# A helical minibinder against a bacterial polyketide cyclase

The surface that this binder covered on its target, a bacterial polyketide cyclase, consisted of a short stretch of helix and the loops beside it. Leucine, isoleucine, proline and aromatic side chains made it largely nonpolar, with lysines at its margins.

Target sequence: MMWRSHYETTTDVPAETLYRVISDIENWSRWDDELEFVRMEGDVRPGARFVLKPKGGPNVSMSIESVLPPSRLVDIAYLPGAKLRTIHEFLPAGNQTTVRFTLEIWGILGFLWRKAVGEKQIAGAAAQIEALARYARSLD

Starting binder, 75 residues: DEEEEFLREVLRAFREFLEARRRGRRFYDDDDYDDITFDQLLAALEVAKRLFPGDPKARRELRRMEREVRRLLRQ

This is the structural model for those sequences.
């Protein structure tokens, strides 16, 4: 059974700038303080793989499911007994950008990863998006 | 109470997984779980222990499960 939840907010950072930061996967640890490192395997494209190490946690195998510059990037985390899809969206809305962060979890141990990861990530999404926006501004 | 119910659900899921691997059966629902290794199961048990930080009964049950997984891994 699939679990899905999301968080949505607005920012004055343009969608193109946010997408440039999110698609620079190897450097996610520069703004996401919960990550120790990310290692990207080749170019950012559907099917590409990367490894992500959260602070205090094990390495996580990842893949890119789809990209639609400058508005969308979807990745999959391969967890023991479950998969976690993260959908990053940056949608222009006048002079602002709507930022939406959607998580989907499925698999036989999905209920475990929902509690251990999913709910915590949603609860921290506002802070994560603020960190993303702050970092994106610093590159201007 | 709520925490104890969640612990029962966690232990049931791990028990069911171990039974499925022992039987090699294909008549389970298609929940896409059949690629989990014993090493991945051990990693999941470490995560599960962190969900019960002040519960020594829960930690004892999870450690018992971990020992069973390690025993099977050595076979």
């Amino acid at each position: 059974m699939m679990w899905r939840s999301h968080y949505e907010t607005t920012t004055d950072v343009p969608a193109e700038t946010l997408y440039r930061v999110i698609s620079d996967i190897e450097n996610w640890s520069r703004w996401d303080d919960e990550l120790e490192f990310v290692r990207m395997e080749g170019d950012v494209r559907p099917g590409a793989r990367f490894v992500l190490k959260p602070k205090g946690g094990p390495n996580v195998s990842m893949s890119i499911e789809s990209v639609l510059p400058p508005s969308r990037l979807v990745d999959i985390a391969y967890l023991p007994g479950a998969k976690l899809r993260t959908i990053h969206e940056f949608l222009p809305a006048g002079n602002q950008t709507t930022v939406r962060f959607t998580l989907e979890i499925w698999g036989i141990l999905g209920f475990l990863w929902r509690k251990a990861v999913g709910e915590k990530q949603i609860a921290g999404a506002a802070a994560q998006i603020e960190a993303l926006a702050r970092y994106a501004r610093s590159l201007d | 109470d709520e925490e104890e119910e969640f612990l029962r659900e966690v232990l049931r899921a791990f028990r069911e997984f171990l039974e499925a691997r022992r039987r090699g059966r294909r008549f389970y629902d298609d929940d896409d779980y059949d690629d989990i290794t014993f090493d991945q199961l051990l990693a999941a048990l470490e995560v599960a222990k962190r969900l019960f930080p002040g519960d020594p009964k829960a930690r004892r049950e999870l450690r018992r499960m971990e020992r069973e997984v390690r025993r099977l891994l050595r076979q």

In the starting model, binder helix 1 lay against target F111, the following loop reached target I108 and P80, and helix 2 ran past target P80, W113, K115 and A116. Each trial introduced one or two mutations into the best design so far, called the template. All structures and effects on binding described here were predicted by computer, and none was measured in a laboratory.

## Trial 1: A43→F

Binder A43, in helix 2, only grazed target P80. The predicted verdict on replacing it with phenylalanine was stabilizing for binding, and the variant became the template.

F43 packed against target P58 and W113, while binder A13 gained a contact with target I108. Proline and tryptophan rings make good partners for an aromatic side chain, and the phenylalanine probably covered surface that alanine had been too short to reach.

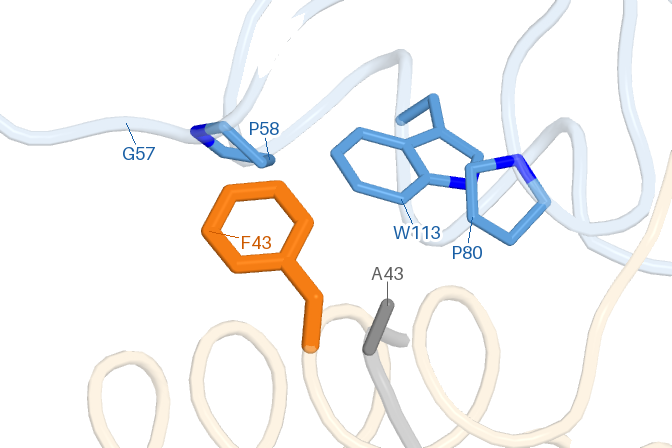
A43→F near target G57, P58, P80 and W113, with the old side chain in gray, the new one in orange and target residues in blue. Dashes in these pictures mark polar contacts in a single prediction; only those that persist from model to model count as bonds in the text.

## Trial 2: A48→G

Binder A48, further along helix 2, made slight contact with target L112. With glycine in its place, predicted binding went down sharply, and the template was kept.

The variant could not be placed on the target with confidence. Glycine removes the methyl group and makes a helix more flexible, and either effect could have undermined this part of the interface.

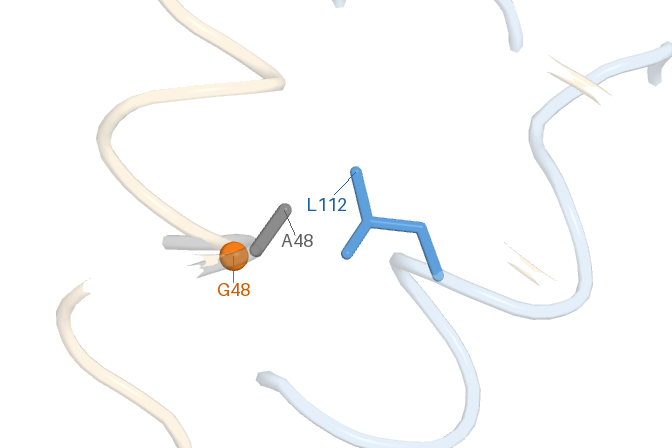
A48→G beside target L112.

## Trial 3: A44→L

Binder A44, also in helix 2, lightly touched target P80, L112 and W113. The predicted outcome of A44→L for engagement of the target was a large loss, so the mutation was dropped.

No reliable binding arrangement emerged. Leucine suited the nonpolar surroundings chemically, but it was probably too long for the space between the helix and the target.

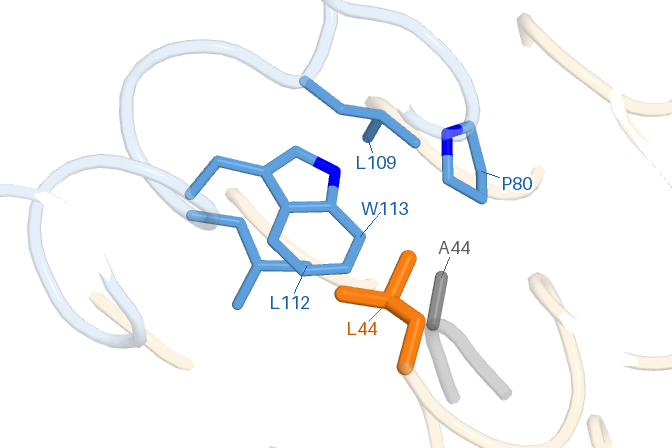
A44→L among target P80, L109, L112 and W113.

## Trial 4: A13→L

Binder A13, in helix 1, rested on target I108 and F111. The leucine variant was predicted to destabilize binding and was set aside.

Its position on the target was uncertain. Since alanine already reached both neighbors, a much longer side chain may have held the helix away from them.

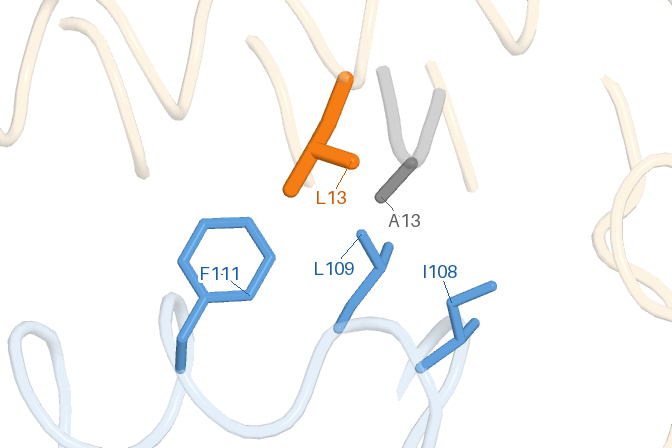
A13→L near target I108, L109 and F111.

## Trial 5: E9→V and A44→L

Binder E9, in helix 1, lay against target F111, and binder A44 still brushed target P80, L112 and W113. When they were changed to valine and leucine, respectively, predicted binding went down. Neither mutation was retained.

Again the model found no dependable complex. A44→L had been unfavorable alone and could account for the loss, leaving the effect of E9→V unresolved.

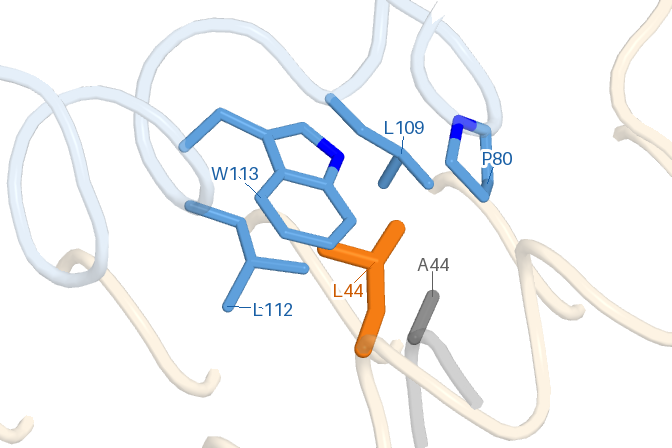
A44→L among target P80, L109, L112 and W113, with the variant superimposed on the earlier design's pose.

## Trial 6: F14→E and I36→S

Binder F14, in helix 1, packed against target L109, and binder I36, in the loop, against target P80. The computed outcome of F14→E with I36→S was a large loss of engagement, and the template stood.

The variant had no convincing placement. Both mutations put polar groups against nonpolar surface, which would be expected to weaken packing, although their separate costs could not be determined.

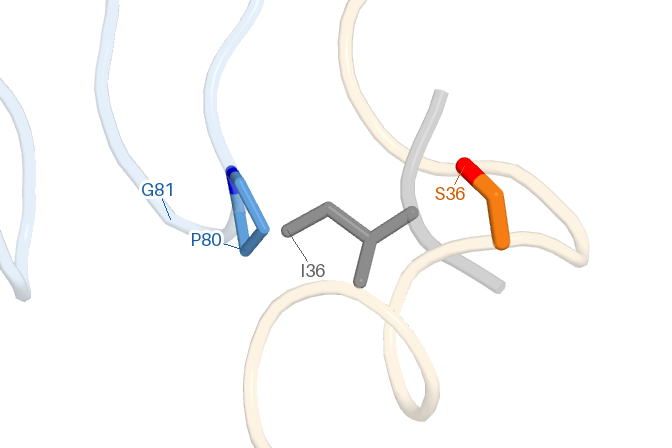
I36→S near target P80 and G81, with the variant overlaid on the earlier design's pose.

## Trial 7: E9→R and A13→T

Binder E9 contacted target F111, and binder A13, one helical turn away, contacted target I108 and F111. The verdict on E9→R with A13→T was a predicted stabilization of binding, and both were carried forward.

R9 and T13 each packed against F111, while the contacts of position 13 with I108 and of binder I36 with target P80 disappeared. Arginine can lay its long side chain across an aromatic ring, and threonine adds only modest bulk. Either might have helped, but the contacts alone did not explain the gain.

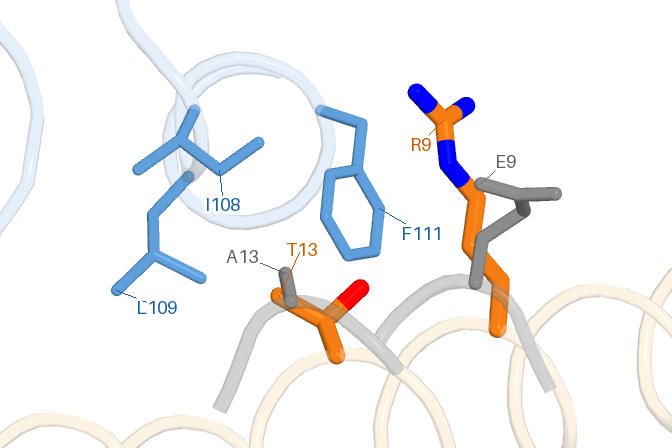
E9→R and A13→T near target I108, L109 and F111.

## Trial 8: F6→Y and L51→F

Binder F6, in helix 1, packed against target F111, L112 and K115, and binder L51, in helix 2, against target K115 and A116. With tyrosine at 6 and phenylalanine at 51, predicted binding fell steeply, and the pair was discarded.

No trustworthy pose was obtained. Both mutations enlarged side chains next to K115, so crowding was plausible, but this trial could not assign it to either one.

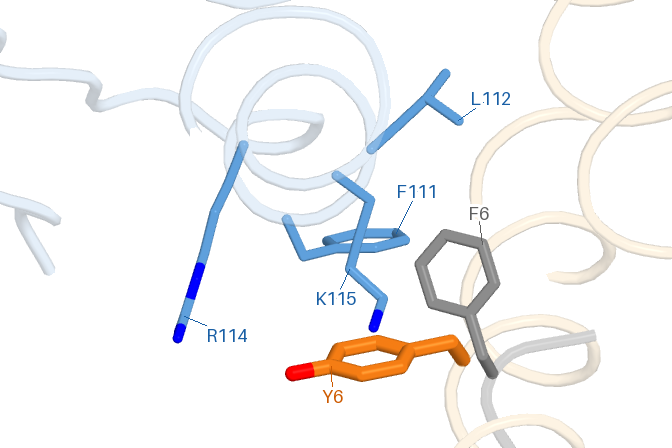
F6→Y near target F111, L112, R114 and K115.

## Trial 9: V10→A and F27→Y

Binder V10, in helix 1, touched target F111, and binder F27, in the loop, touched target I108. The predicted outcome of V10→A with F27→Y was a loss of engagement, leaving the template unchanged.

A10 still reached F111, but Y27 had no persistent contact with the target. Binder F17 gained contacts with target I108 and L109, evidently without compensating. The smaller side chain at 10, the loosened loop contact, or both could have been responsible.

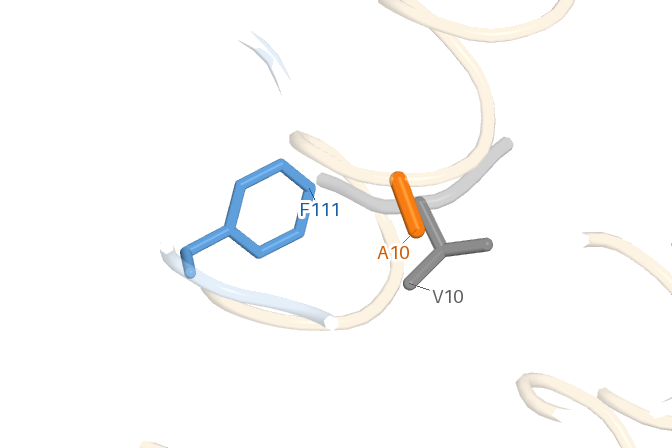
V10→A beside target F111.

## Trial 10: A44→V

In the current template, binder A44 barely reached target L109 and L112. Substituting valine was predicted to stabilize binding, and this variant became the template.

V44 packed against target P80, L109 and L112. Valine branches close to the backbone and is one carbon smaller than leucine, which had fared badly here on an earlier template. The comparison suggested a shallow hollow that alanine underfilled and leucine overfilled.

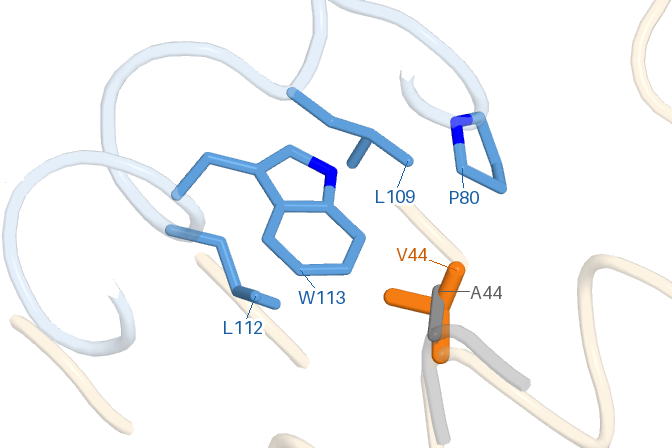
A44→V among target P80, L109, L112 and W113.

## Trial 11: F6→Y

Binder F6, still packed against target F111, L112 and K115, was now changed to tyrosine by itself. Predicted binding went down sharply, and phenylalanine was retained.

Y6 kept only the contact with F111. Binder T13 gained a contact with target L109, while binder V44 lost its own. The added hydroxyl probably fitted poorly in a snug, nonpolar site and shifted the binder. This mutation could have sufficed for the loss in trial 8, so L51→F remained unjudged.

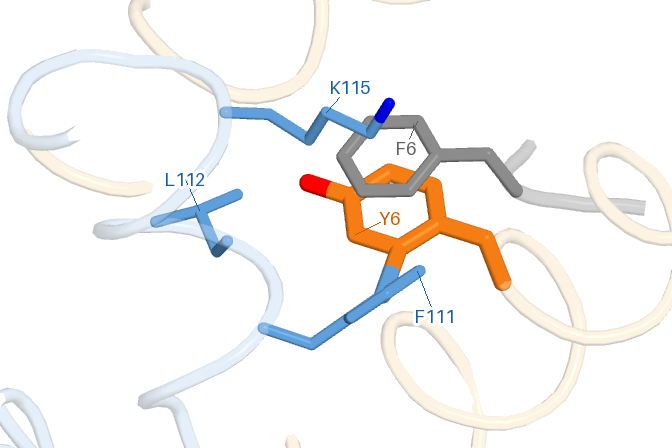
F6→Y near target F111, L112 and K115.

## Trial 12: R9→S and I36→V

Binder R9 lay against target F111, and binder I36 against target G81 and L109. The modelled outcome of shortening them to serine and valine was a loss of engagement, and neither change was kept.

S9 still contacted F111, whereas V36 only skimmed target P80 and G81. The loop may have needed the reach of isoleucine, although serine also offered F111 less surface than arginine had.

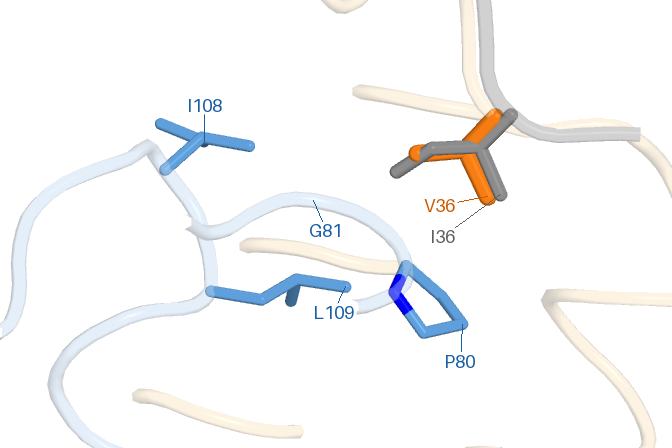
I36→V near target P80, G81, I108 and L109.

## Trial 13: Q40→E and A48→V

In helix 2, binder Q40 packed against target P80, and binder A48 just touched target L112. The predicted verdict on Q40→E with A48→V was stabilizing for binding, and both entered the template.

E40 preserved the P80 contact, and V48 now packed properly against L112. Better filling at 48 was an attractive explanation, consistent with the loss seen with glycine, but a contribution from the new charge at 40 could not be excluded.

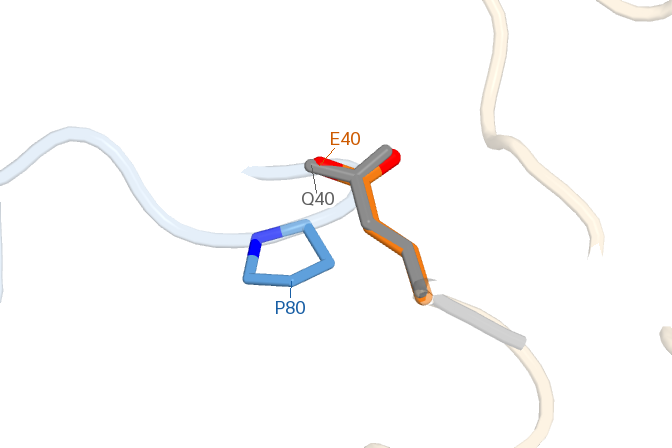
Q40→E beside target P80.

## Trial 14: F17→I and R22→K

In helix 1, binder F17 packed against target L109, while binder R22 had no lasting target contact. With F17→I and R22→K made together, predicted binding stayed about the same, and the template was not replaced.

I17 barely met L109, and K22 remained off the interface. Binder T13 gained contacts with target I108 and F111, but binder F14, Y28 and Y33 lost theirs with target L109, G81 and K83, respectively. The gains and losses may have roughly cancelled.

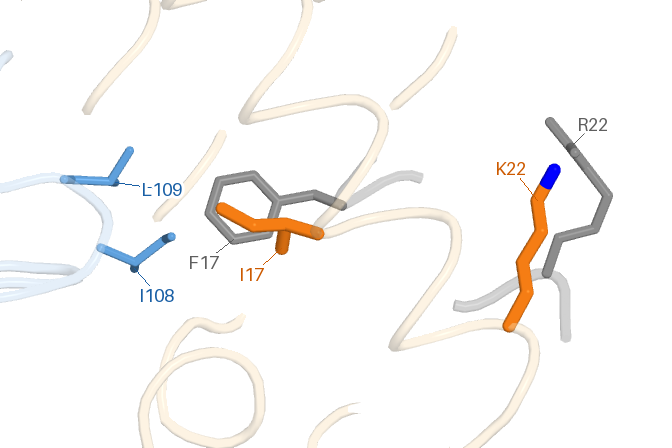
F17→I and R22→K, shown with target I108 and L109.

## Trial 15: F17→I and E61→R

Binder F17, resting on target L109, was again changed to isoleucine, this time alongside E61→R in helix 3, where the glutamate made no steady target contact. The predicted outcome for engagement was an improvement, and both mutations were adopted.

I17 packed against target I108, and R61 stayed clear of the target. As in trial 14, binder T13 gained I108 and F111, while binder F14 lost L109 and binder Y28 lost G81. This time no loss was seen between binder Y33 and target K83. Because the two trials ended differently, F17→I could not take the credit alone. R61 might have acted through overall charge or the binder's fold, but the contacts did not establish this.

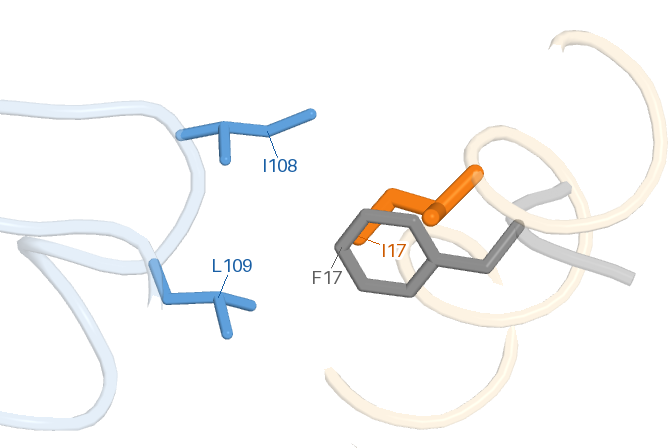
F17→I near target I108 and L109.

## Trial 16: V47→I

Binder V47, in helix 2, packed against target W113. The isoleucine variant was predicted to be essentially neutral for binding, so valine stayed.

I47 made the same contact. The site apparently had room for another carbon but offered it no new partner.

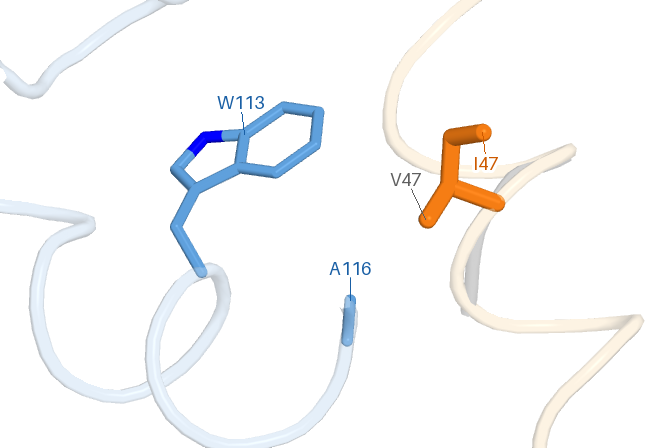
V47→I near target W113 and A116.

## Trial 17: V10→I and D31→P

Binder V10 packed against target F111 and L112, while binder D31, in the loop, had no consistent target contact. When V10→I and D31→P were introduced, predicted binding went down, and the template was retained.

I10 kept both contacts and P31 made no steady ones, but binder L51 lost its contact with target K115. Extra bulk at 10 could have tilted the binder, or proline could have distorted the loop; the trial did not distinguish these possibilities.

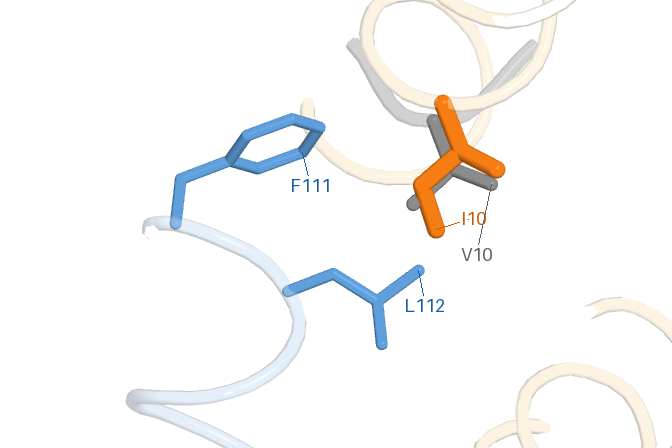
V10→I near target F111 and L112.

## Trial 18: Y28→P

Binder Y28, in the loop, lay against target I108. The computed outcome of Y28→P for engagement was little or no change, and tyrosine was kept.

P28 had no sustained target contact, and binder I36 lost its contact with target L109. These contacts may have contributed little, or a stiffer loop may have offset their loss.

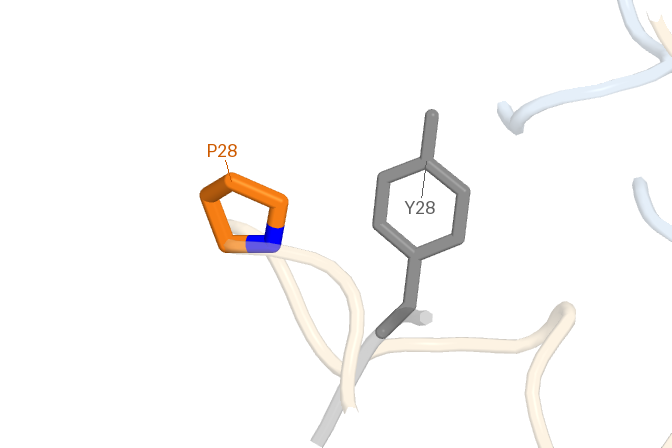
Y28→P, with the old binder superimposed on the new pose and no target residue close enough to be drawn.

## The resulting design

The best design came from trial 15 and carried E9→R, A13→T, F17→I, Q40→E, A43→F, A44→V, A48→V and E61→R. Its interface was modelled with confidence, and its predicted binding was far better than that of the starting design.

Final binder: DEEEEFLRRVLRTFREILEARRRGRRFYDDDDYDDITFDELLFVLEVVKRLFPGDPKARRRLRRMEREVRRLLRQ

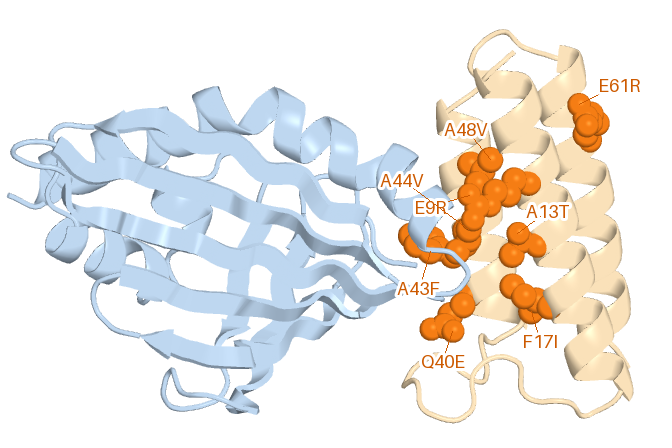
The final complex, with the target in pale blue, the binder in pale orange and side chains that differ from the start as orange spheres.

## What the target favored in a binder

The predictions favored closely fitted nonpolar side chains around target I108, L109, F111, L112 and W113 and the nearby prolines. On binder helix 2, the clearest preferences were phenylalanine at 43, against target P58 and W113, and valine at 44, against target P80, L109 and L112. Valine at 48, adopted together with E40, covered target L112. Position 47 accepted valine or isoleucine, and L51 rested on target K115 and A116.

On binder helix 1, phenylalanine was preferred to tyrosine at 6. R9, V10 and T13 surrounded target F111, and I17 met target I108, although these positions were supported mainly by paired mutations. In the binder loop, F27 and I36 supplied nonpolar packing, Y33 lay on target G81 and A82, and D32 formed a salt bridge with target K83 whose value was untested. Y28 appeared replaceable.

The predictions argued against leucine at binder positions 13 and 44, glycine at 48, a hydroxyl on the ring at 6, and polar replacements at 14 and 36 together. Added bulk was favored where there seemed to be space to fill, and a difference of a single carbon or hydroxyl group could change the predicted result.